# Questions for a Nanobody Facing YafO

What would you place opposite a lone histidine at the edge of a protein's binding site? Keep that question in mind while you meet the two partners. The target is the mRNA interferase YafO from Gammaproteobacteria, a toxin that cuts messenger RNA. The binder is a nanobody, a single antibody domain that usually reads its target through three loops, CDR1, CDR2 and CDR3.

Target, YafO: MGVSVTVHKDVEFHEVAIVYAKLLEHWKRTALLPSVFGRDGQWEHNSRTLDSNIYKLHIRMPDEIPWEKYKPQIDRYSDNYLVYVQHWMDSKSFQVISIMSPKAHELAKTSFLTELERRAEEFHSI

Starting nanobody: DVQLQESGGGLVQAGGSLRLSCAASGSTLGILLGGWWRQAPGKEREFVARITSSGVAKLADSVKGRFTISIDSAENTLALQMNRLKPEDTAVYYCFAILGDHYWGQGTQVTVSS

A model of the two together, with the target as the first chain:
């Protein structure tokens, strides 16, 4: 099973992004959910990010307390996002394009989503 | 099967030193990132230090210059060297580590007397 997760060159919190990319790879490969990973979704009312195949994963940062294992993924909300893209031609190829922390919800209401689209399009062009 | 075994806590006088150790067992995976947080009675848990397997460390402002964190990839072990300890460093110290998933140690008591 050839799941591959890379990290965009402009990603915030680069050292954390490298570690969390490996966690994302393990999760996609095995379905074993890390306790720092929470609700996974998209900006459902934003056609541009949807068209770019961008996902937002609620996360706990390394210096935060992770979720209890009994808490269902769908109920794990945070204000930090690991933003990743699934390649449109290769469903097993992903890239972490951003870590939005802190106040990810507020940042998502700005033009920062346009920057996420730019990073995603760079990954799709590979 | 992964366990984080903590050691090195205890009672020390202000100005003294302690070295905490956290060894991962039960996995063939190496620690990718790990560190400590602490909790004093009646207080919220607080970040102390973290380090990546590549050696990039971050310490809380309250311990910078006094604490040093290190990782021994061959032994799959984290260490926290705590120097010039103060009474406000008194807490239960919990190690955490990422190796496949996020894991916690049992906690070790550090008590600094004046």
């Amino acid at each position: 099973m050839g799941v591959s997760v890379t990290v965009h060159k402009d990603v915030e919190f680069h050292e954390v992004a490298i570690v969390y990319a490996k966690l994302l790879e393990h999760w996609k490969r095995t379905a074993l959910l890390p306790s720092v990973f929470g609700r996974d979704g998209q900006w459902e009312h934003n056609s541009r990010t949807l068209d770019s195949n961008i996902y937002k994963l609620h996360i706990r940062m390394p210096d935060e307390i992770p979720w209890e294992k009994y808490k269902p993924q769908i109920d794990r909300y945070s204000d930090n996002y690991l933003v990743y893209v699934q390649h449109w031609m290769d469903s097993k190829s992903f890239q972490v394009i951003s870590i939005m922390s802190p106040k990810a919800h507020e940042l998502a209401k700005t033009s920062f989503l346009t920057e996420l689209e730019r990073r995603a399009e760079e990954f799709h062009s590979i | 099967d992964v366990q984080l075994q903590e050691s090195g806590g205890g009672l020390v006088q202000a100005g003294g030193s302690l070295r905490l150790s956290c060894a991962a067992s039960g996995s063939t995976l190496g620690i990718l990132l790990g560190g400590w947080w602490r909790q004093a009675p009646g207080k919220e848990r607080e970040f102390v230090a973290r380090i990546t397997s590549s050696g990039v460390a971050k310490l809380a402002d309250s311990v910078k210059g006094r604490f040093t964190i290190s990782i021994d990839s061959a032994e799959n072990t984290l260490a926290l060297q705590m120097n010039r300890l103060k009474p406000e460093d008194t807490a239960v110290y919990y190690c955490f580590a990422i190796l496949g998933d996020h894991y916690w140690g049992q906690g070790t008591q550090v008590t600094v007397s004046s």

Residues are numbered sequentially along each chain as shown, so antibody numbering schemes do not apply. The histidine is H26 of the target. It shares a helical face with E15, V16, V19, Y20, K22 and L23. Beside that face lie two loop stretches, L33 to V36 and P62 to P66, with K69 just beyond. The site therefore mixes greasy patches, prolines and charges of both signs.

No one has measured binding here: the structures and the outcomes alike are computed predictions.

Each variant below is compared with the baseline, meaning the best design so far. Try to guess each answer before you read it.

## 1. L32F

Position 32 of the binder lies in CDR1. What happens when its leucine becomes phenylalanine, which is still greasy but larger and aromatic?

Result: L32F is predicted to destabilize the complex, so the starting design remains the baseline. Can we say why? Not from contacts. The model does not place either version on the target with confidence, so there is no reliable neighbor to point to. The extra bulk may be unwelcome, but that is only a guess.

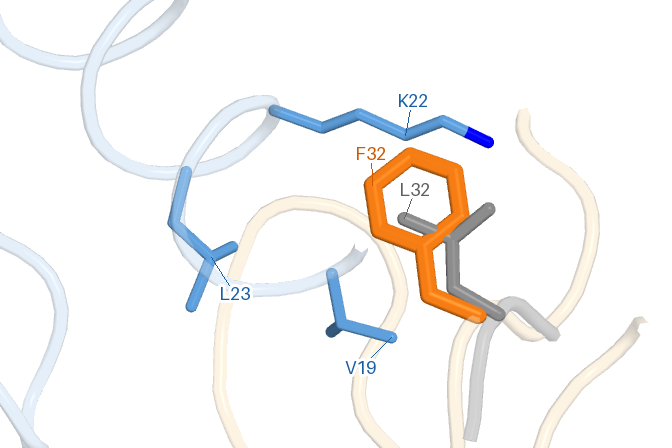
Close-up of L32F, with the old side chain in gray, the new one in orange and target residues V19, K22 and L23 in blue. Throughout, dashed lines are the polar contacts of just the one model drawn; a bond that most other predictions lack is treated as absent in the text.

## 2. D101K

Now move to CDR3, where D101 carries a negative charge. What if the substitution is lysine, which reverses that charge?

Result: Predicted affinity decreases with D101K, and the baseline stays as it was. Here too, neither version has a trustworthy placement, so the contacts cannot explain the loss. A charge reversal is a drastic change, and the result hints that a positive charge does not suit this position.

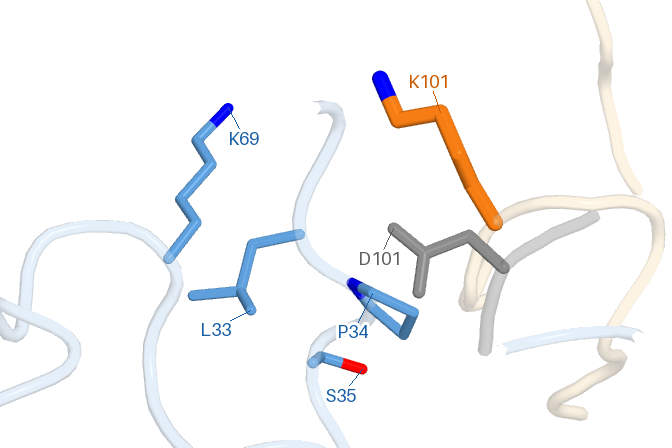
Close-up of D101K, with target residues L33, P34, S35 and K69.

## 3. D101V

Suppose the charge at binder position 101 is removed rather than reversed. Can a small greasy valine do the job?

Result: Predicted affinity falls with D101V, and the baseline is again unchanged. The placement remains uncertain before and after, so no specific contact can be blamed. Valine offers neither charge nor polarity, and one of those may be what is missed.

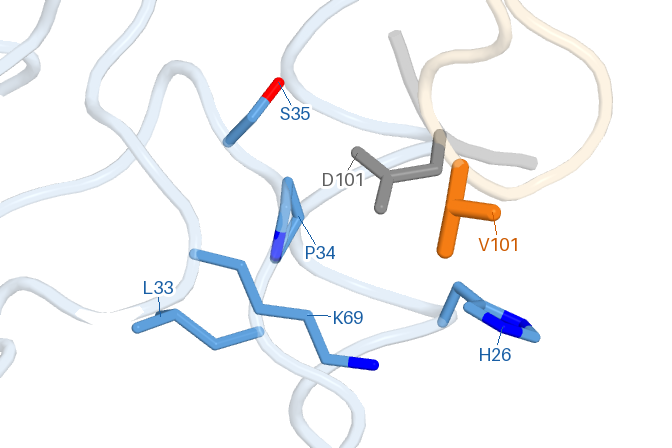
Close-up of D101V, with target residues H26, L33, P34, S35 and K69.

## 4. F96M and L99I

This variant makes two substitutions in CDR3 at once. F96M trades an aromatic ring for a flexible, greasy chain, while L99I swaps one greasy residue for another of the same size. What do they do as a pair?

Result: Together, F96M and L99I are predicted to stabilize the complex by a large margin, and both are carried into the new baseline. The model now gives a placement we can read. In it, M96 only grazes P62 of the target, and I99 has no lasting contact there. So the direct contacts do not account for so large a gain, and since the two changes arrived together, neither can claim it.

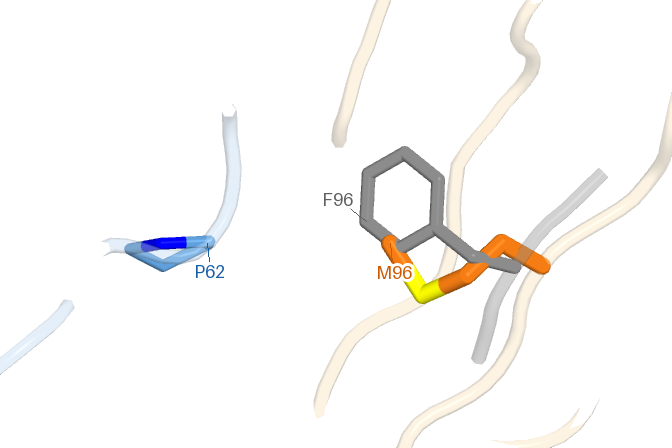
Close-up of F96M, with target residue P62.

## 5. L32G and S54P

Two loops change together here. In CDR1, L32G removes a greasy side chain entirely. In CDR2, S54P replaces a small polar residue with a rigid ring. Can the baseline absorb both?

Result: Predicted affinity falls sharply with L32G and S54P combined, so neither is kept. In the baseline, L32 rests against V19 and K22 of the target, while S54 hydrogen-bonds to E15. With both substitutions in place, the model no longer settles on a confident placement. Glycine has no side chain to cover V19, which probably hurts, but this pair alone cannot divide the blame.

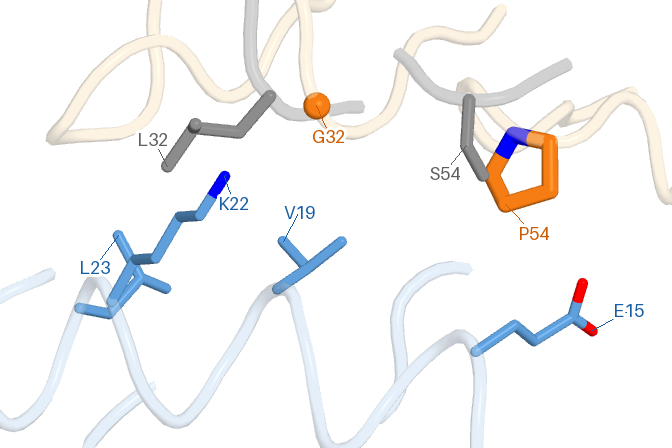
Close-up of L32G and S54P, with target residues E15, V19, K22 and L23.

## 6. D101L

Back to binder position 101, now with a placement to consult. What does leucine, greasy and uncharged, do in place of the aspartate?

Result: D101L is predicted to destabilize the complex severely, and the baseline keeps D101. That aspartate is busy: it touches P34, hydrogen-bonds to S35 and to the backbone of S35, and forms a salt bridge with K69, all on the target. In the variant, the confident placement is gone. Leucine cannot pair with a lysine's charge, which likely explains much of the loss.

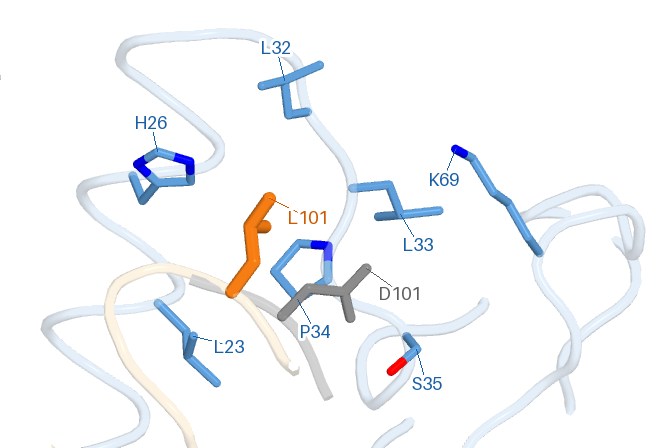
Close-up of D101L, with target residues L23, H26, L32, L33, P34, S35 and K69.

## 7. S54G

In CDR2, what if S54 simply loses its side chain and becomes glycine?

Result: Predicted affinity holds about level with S54G, and the baseline stays. The serine's hydrogen bond to E15 of the target disappears, and G54 makes no lasting contact of its own. The prediction barely registers the loss, which suggests that this bond contributes little. It also suggests that losing the serine is not, by itself, what sank the earlier pair containing S54P, although proline brings a rigidity that glycine lacks.

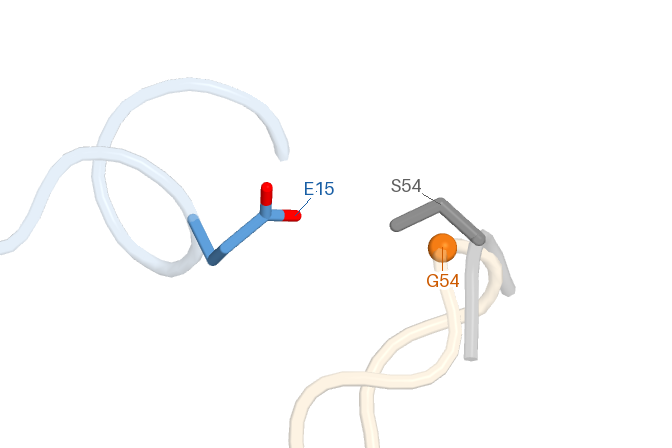
Close-up of S54G, with target residue E15.

## 8. L33Q

L33 of the binder is the CDR1 neighbor of L32. What if it becomes glutamine, similar in length but polar?

Result: L33Q is predicted to destabilize the complex by a wide margin, and it is not kept. In the baseline, L33 lies against V19 and P62 of the target, linking the helix to a loop. With glutamine, no confident placement remains. A polar side chain is a poor match for two greasy neighbors, and that mismatch is the likely reason.

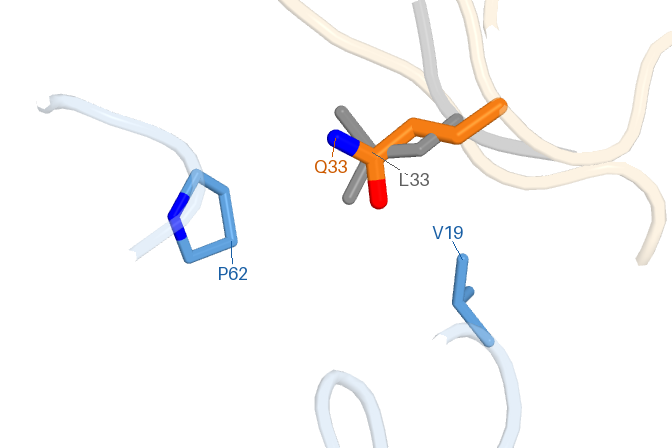
Close-up of L33Q, with target residues V19 and P62.

## 9. H102I

Near the end of CDR3 sits H102. Could isoleucine, which is greasy and not aromatic, replace it?

Result: With H102I, predicted affinity is essentially unchanged, and the baseline keeps its histidine. H102 touches V36 and P66 of the target; I102 touches both and adds S35. Elsewhere, I98 of the binder gains V19, while D101 loses its contact with P34 and one of its hydrogen bonds with S35. Gains and losses may simply offset each other.

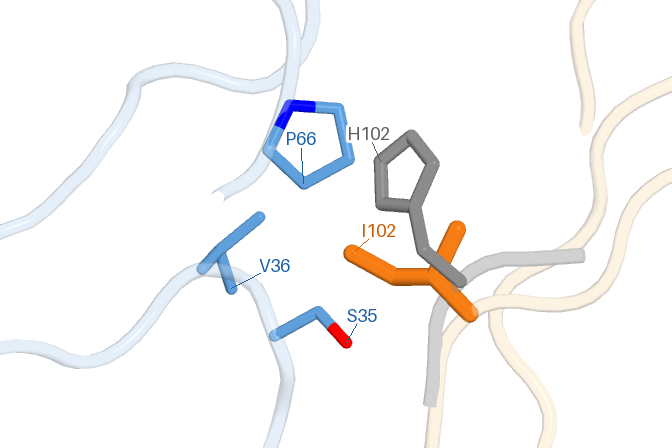
Close-up of H102I, with target residues S35, V36 and P66.

## 10. D101E

Is a negative charge all that binder position 101 needs? Glutamate keeps the charge but is one carbon longer.

Result: Predicted affinity decreases greatly with D101E, and D101 stays in the baseline. The salt bridge with K69 of the target survives. What vanishes is the rest: the contact with P34 and both hydrogen bonds involving S35. The charge alone does not appear to be enough, and the shorter aspartate seems to fit where the longer glutamate does not.

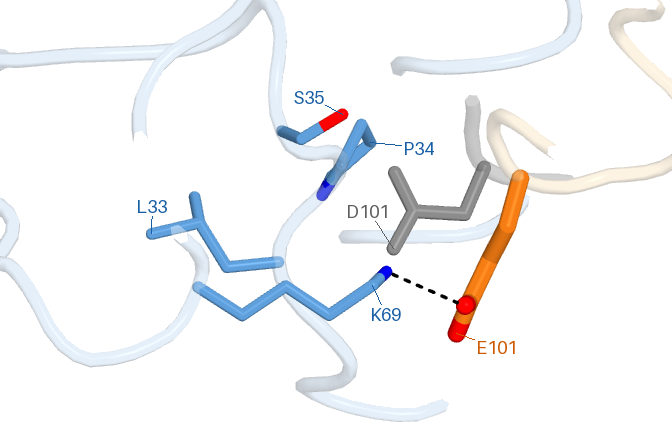
Close-up of D101E, with target residues L33, P34, S35 and K69.

## 11. D101N

Then try the opposite test. Asparagine keeps aspartate's size and polarity but gives up the charge. Is that enough?

Result: D101N is predicted to destabilize the complex strongly, so the baseline does not move. The model loses its confident placement, and with it the aspartate's whole set of contacts to P34, S35 and K69. Asparagine can still hydrogen-bond, but it cannot form a salt bridge with K69. Read beside D101E, this suggests that size and charge are both needed.

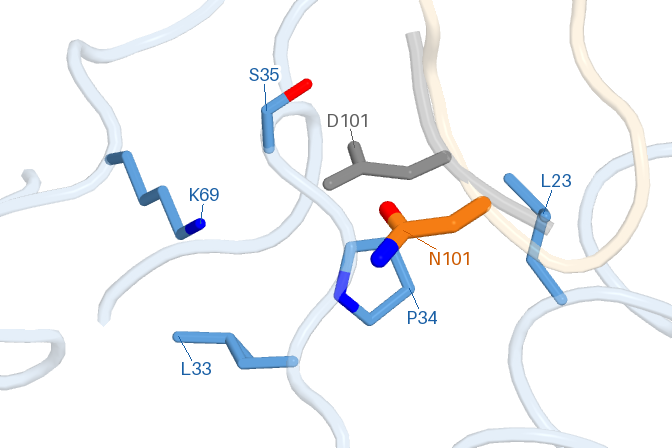
Close-up of D101N, with target residues L23, L33, P34, S35 and K69.

## 12. I98V

A subtler question now. In CDR3, what does I98 lose when it becomes valine, shorter by a single carbon?

Result: Predicted affinity falls with I98V, though not drastically, and isoleucine is retained. Both I98 and V98 lie against L23 of the target. The recorded difference is nearby, where L33 of the binder loses its contact with V19. The smaller valine may fill the greasy patch less well, but the link to L33 is an inference.

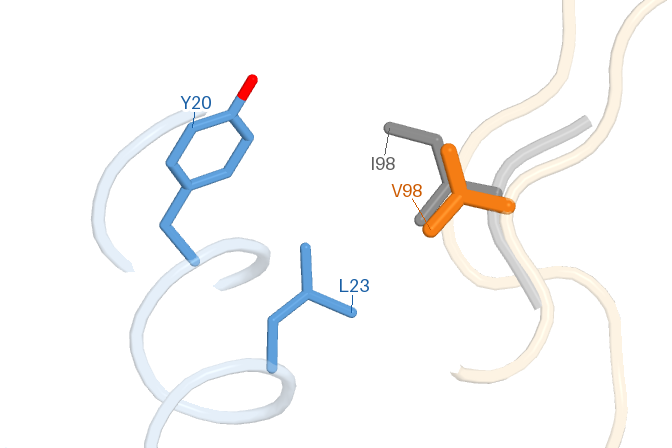
Close-up of I98V, with target residues Y20 and L23.

## 13. K58P

K58 lies toward the end of CDR2 and carries a positive charge. What if it becomes proline, rigid and uncharged?

Result: K58P is predicted to destabilize the complex by a large amount, and the baseline retains its lysine. K58 forms a salt bridge with D63 of the target, and the variant has no confident placement at all. Losing the charge partner is a plausible cause. Proline also restrains the backbone, however, so this one substitution cannot separate the two effects.

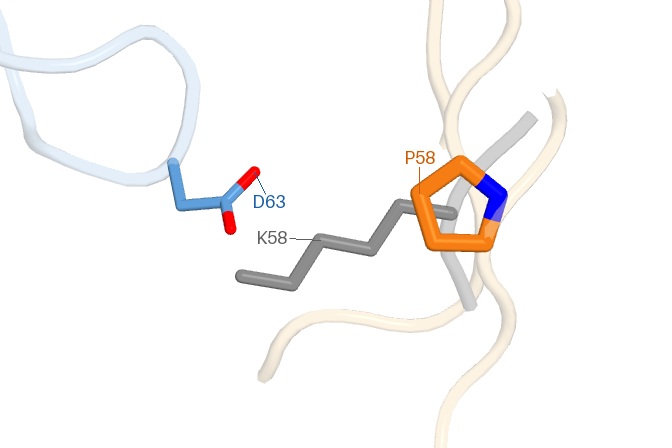
Close-up of K58P, with target residue D63.

## 14. L32Y

Return to CDR1. L32 now becomes tyrosine, a larger aromatic with a polar tip. Better, worse or neither?

Result: Neither, for predicted affinity stays about where it was with L32Y, and the leucine remains in the baseline. L32 touches V19 and K22 of the target; Y32 touches both and adds L23. That extra contact brings no predicted benefit, and the contacts do not say why. Position 32 seems able to accept an aromatic ring in this placement.

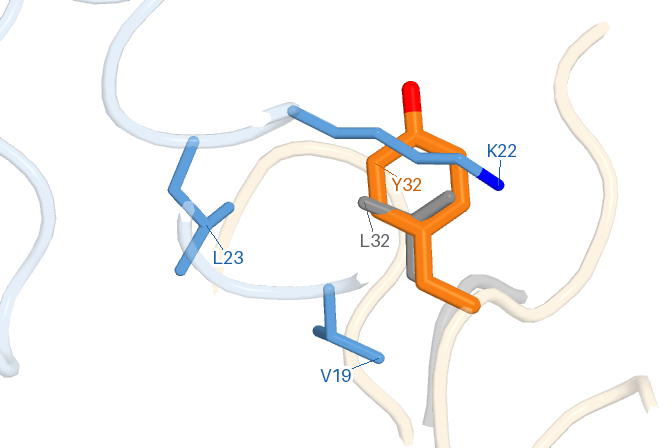
Close-up of L32Y, with target residues V19, K22 and L23.

## 15. V56S

V56, in CDR2, is greasy, yet its neighbor on the target is an acid. Would a small polar serine serve better?

Result: V56S leaves predicted affinity roughly unchanged, so valine stays in the baseline. Either residue rests against E15 of the target. The contact between D101 and P34 drops out elsewhere, without a visible penalty. Polarity at position 56 seems to matter little, perhaps because the contact with E15 persists either way.

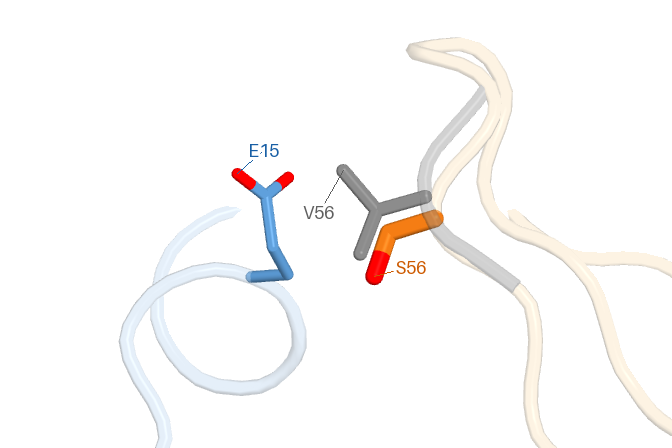
Close-up of V56S, with target residue E15.

## 16. H102Y

Isoleucine has already been tried at binder position 102. What about tyrosine, a larger aromatic with a hydroxyl group?

Result: H102Y is predicted to stabilize the complex, and it joins F96M and L99I in the new baseline. Y102 keeps the histidine's contacts with V36 and P66 of the target and adds a hydrogen bond to the backbone of P62. I98 also gains V19. Tyrosine can be greasy and polar at once, which probably suits this proline-rich edge. I102 gained V19 through I98 as well, without any predicted benefit, so the new hydrogen bond is the more likely contributor.

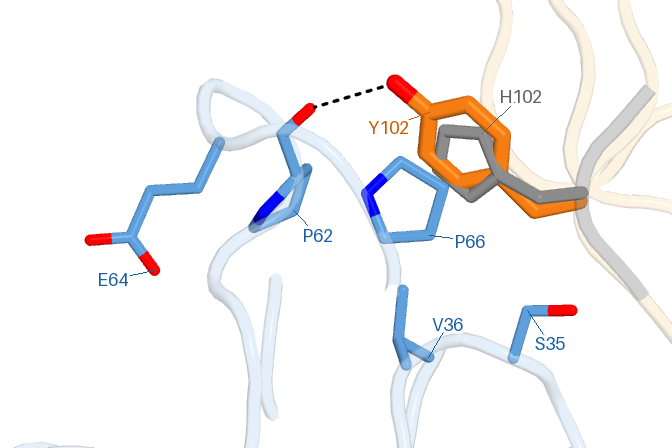
Close-up of H102Y, with target residues S35, V36, P62, E64 and P66.

## 17. G100Y

G100 sits in CDR3 with no side chain. What happens when this gap is filled by tyrosine?

Result: Predicted affinity rises strongly with G100Y, and the substitution enters the baseline. G100 merely brushed L23, H26 and P34 of the target. Y100 settles firmly against H26, which helps answer our opening question: an aromatic ring is a natural companion for a histidine. In CDR2, S54 gains a hydrogen bond to E15 while T52 loses its contact there. Filling the gap beside H26 is the likeliest source of the gain.

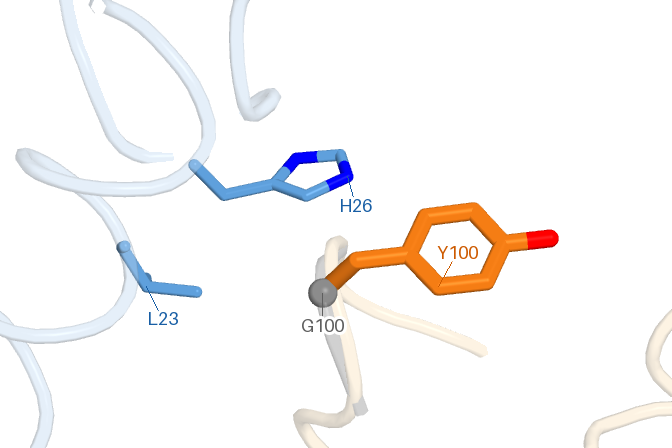
Close-up of G100Y, with target residues L23 and H26.

## 18. I99V and Y100W

If one ring works, would a bigger one work better? Here Y100W enlarges the aromatic, while the neighboring I99V trims a greasy residue by one carbon.

Result: The pair leaves predicted affinity about even, and the baseline keeps I99 and Y100. V99 skims L23 of the target just as I99 does. W100 still covers H26 and also reaches the target's own L32, not to be confused with the binder's. The added contact brings no net gain. One change could be masking the other, so neither can be judged alone.

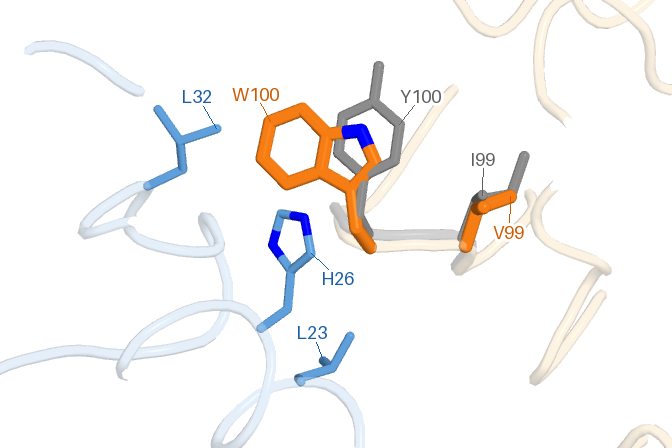
Close-up of Y100W and I99V, with target residues L23, H26 and L32.

## 19. M96F

Last, consider M96 in CDR3. M96F puts back the phenylalanine that the starting design carried. Does it fit in this new setting?

Result: Predicted affinity increases with M96F, and it is carried forward. F96 only grazes P62 of the target, exactly as M96 did, so its own contact explains little. The visible change is next door, where Y102 now rests against P62 as well. The larger aromatic may help to support that arrangement, but this is an inference. The result also shows that phenylalanine at 96 is no handicap here, even though its earlier removal was part of a winning pair.

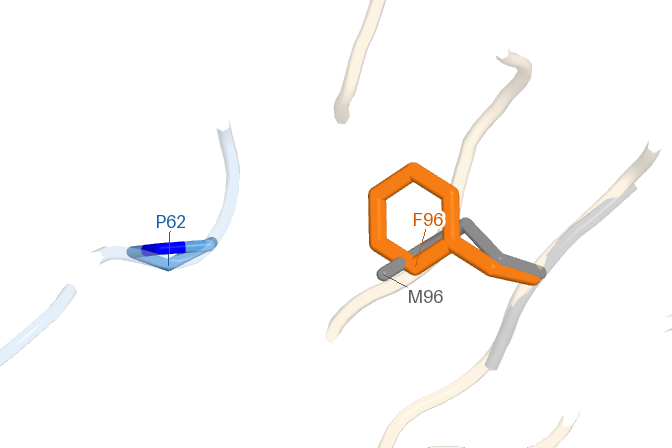
Close-up of M96F, with target residue P62.

## What does this target want from a binder?

The best design overall is this last variant. It differs from the start by L99I, G100Y and H102Y, and its predicted affinity is far higher.

Final nanobody: DVQLQESGGGLVQAGGSLRLSCAASGSTLGILLGGWWRQAPGKEREFVARITSSGVAKLADSVKGRFTISIDSAENTLALQMNRLKPEDTAVYYCFAIIYDYYWGQGTQVTVSS

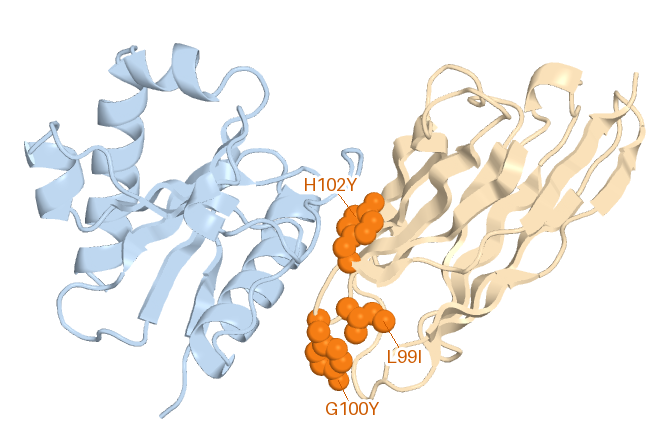
The whole final complex, with the target in pale blue, the binder in pale orange and the side chains that differ from the start as orange spheres.

So what do the predictions favor? Above all, an aspartate at binder position 101, facing P34, S35 and K69. All five replacements lose, although two were tried before there was a placement to read. Avoid changing its charge or its length.

Next, favor aromatic rings at two CDR3 positions. At 100, tyrosine covers H26, and tryptophan holds level when paired with I99V. At 102, tyrosine meets V36, P62 and P66 and outdoes histidine, which isoleucine only matches. Phenylalanine is favored at 96 in the later baseline, for reasons the contacts only partly show.

Keep the helix side greasy. L33 should not become polar, and I98 is preferred over the smaller valine. Position 32 accepts leucine or tyrosine; phenylalanine did worse in the starting design, and glycine failed only in company with S54P.

At 58, a lysine to meet D63 is favored, and proline is to be avoided. Positions 54 and 56 are more forgiving, since S54G and V56S cost little or nothing. L99I remains unresolved, because it was never tested alone.

Finally, the framework residues W37, R45, F47 and W104 also touch the stretch from D63 to P66 in the final model. None was varied, so their importance remains an open question.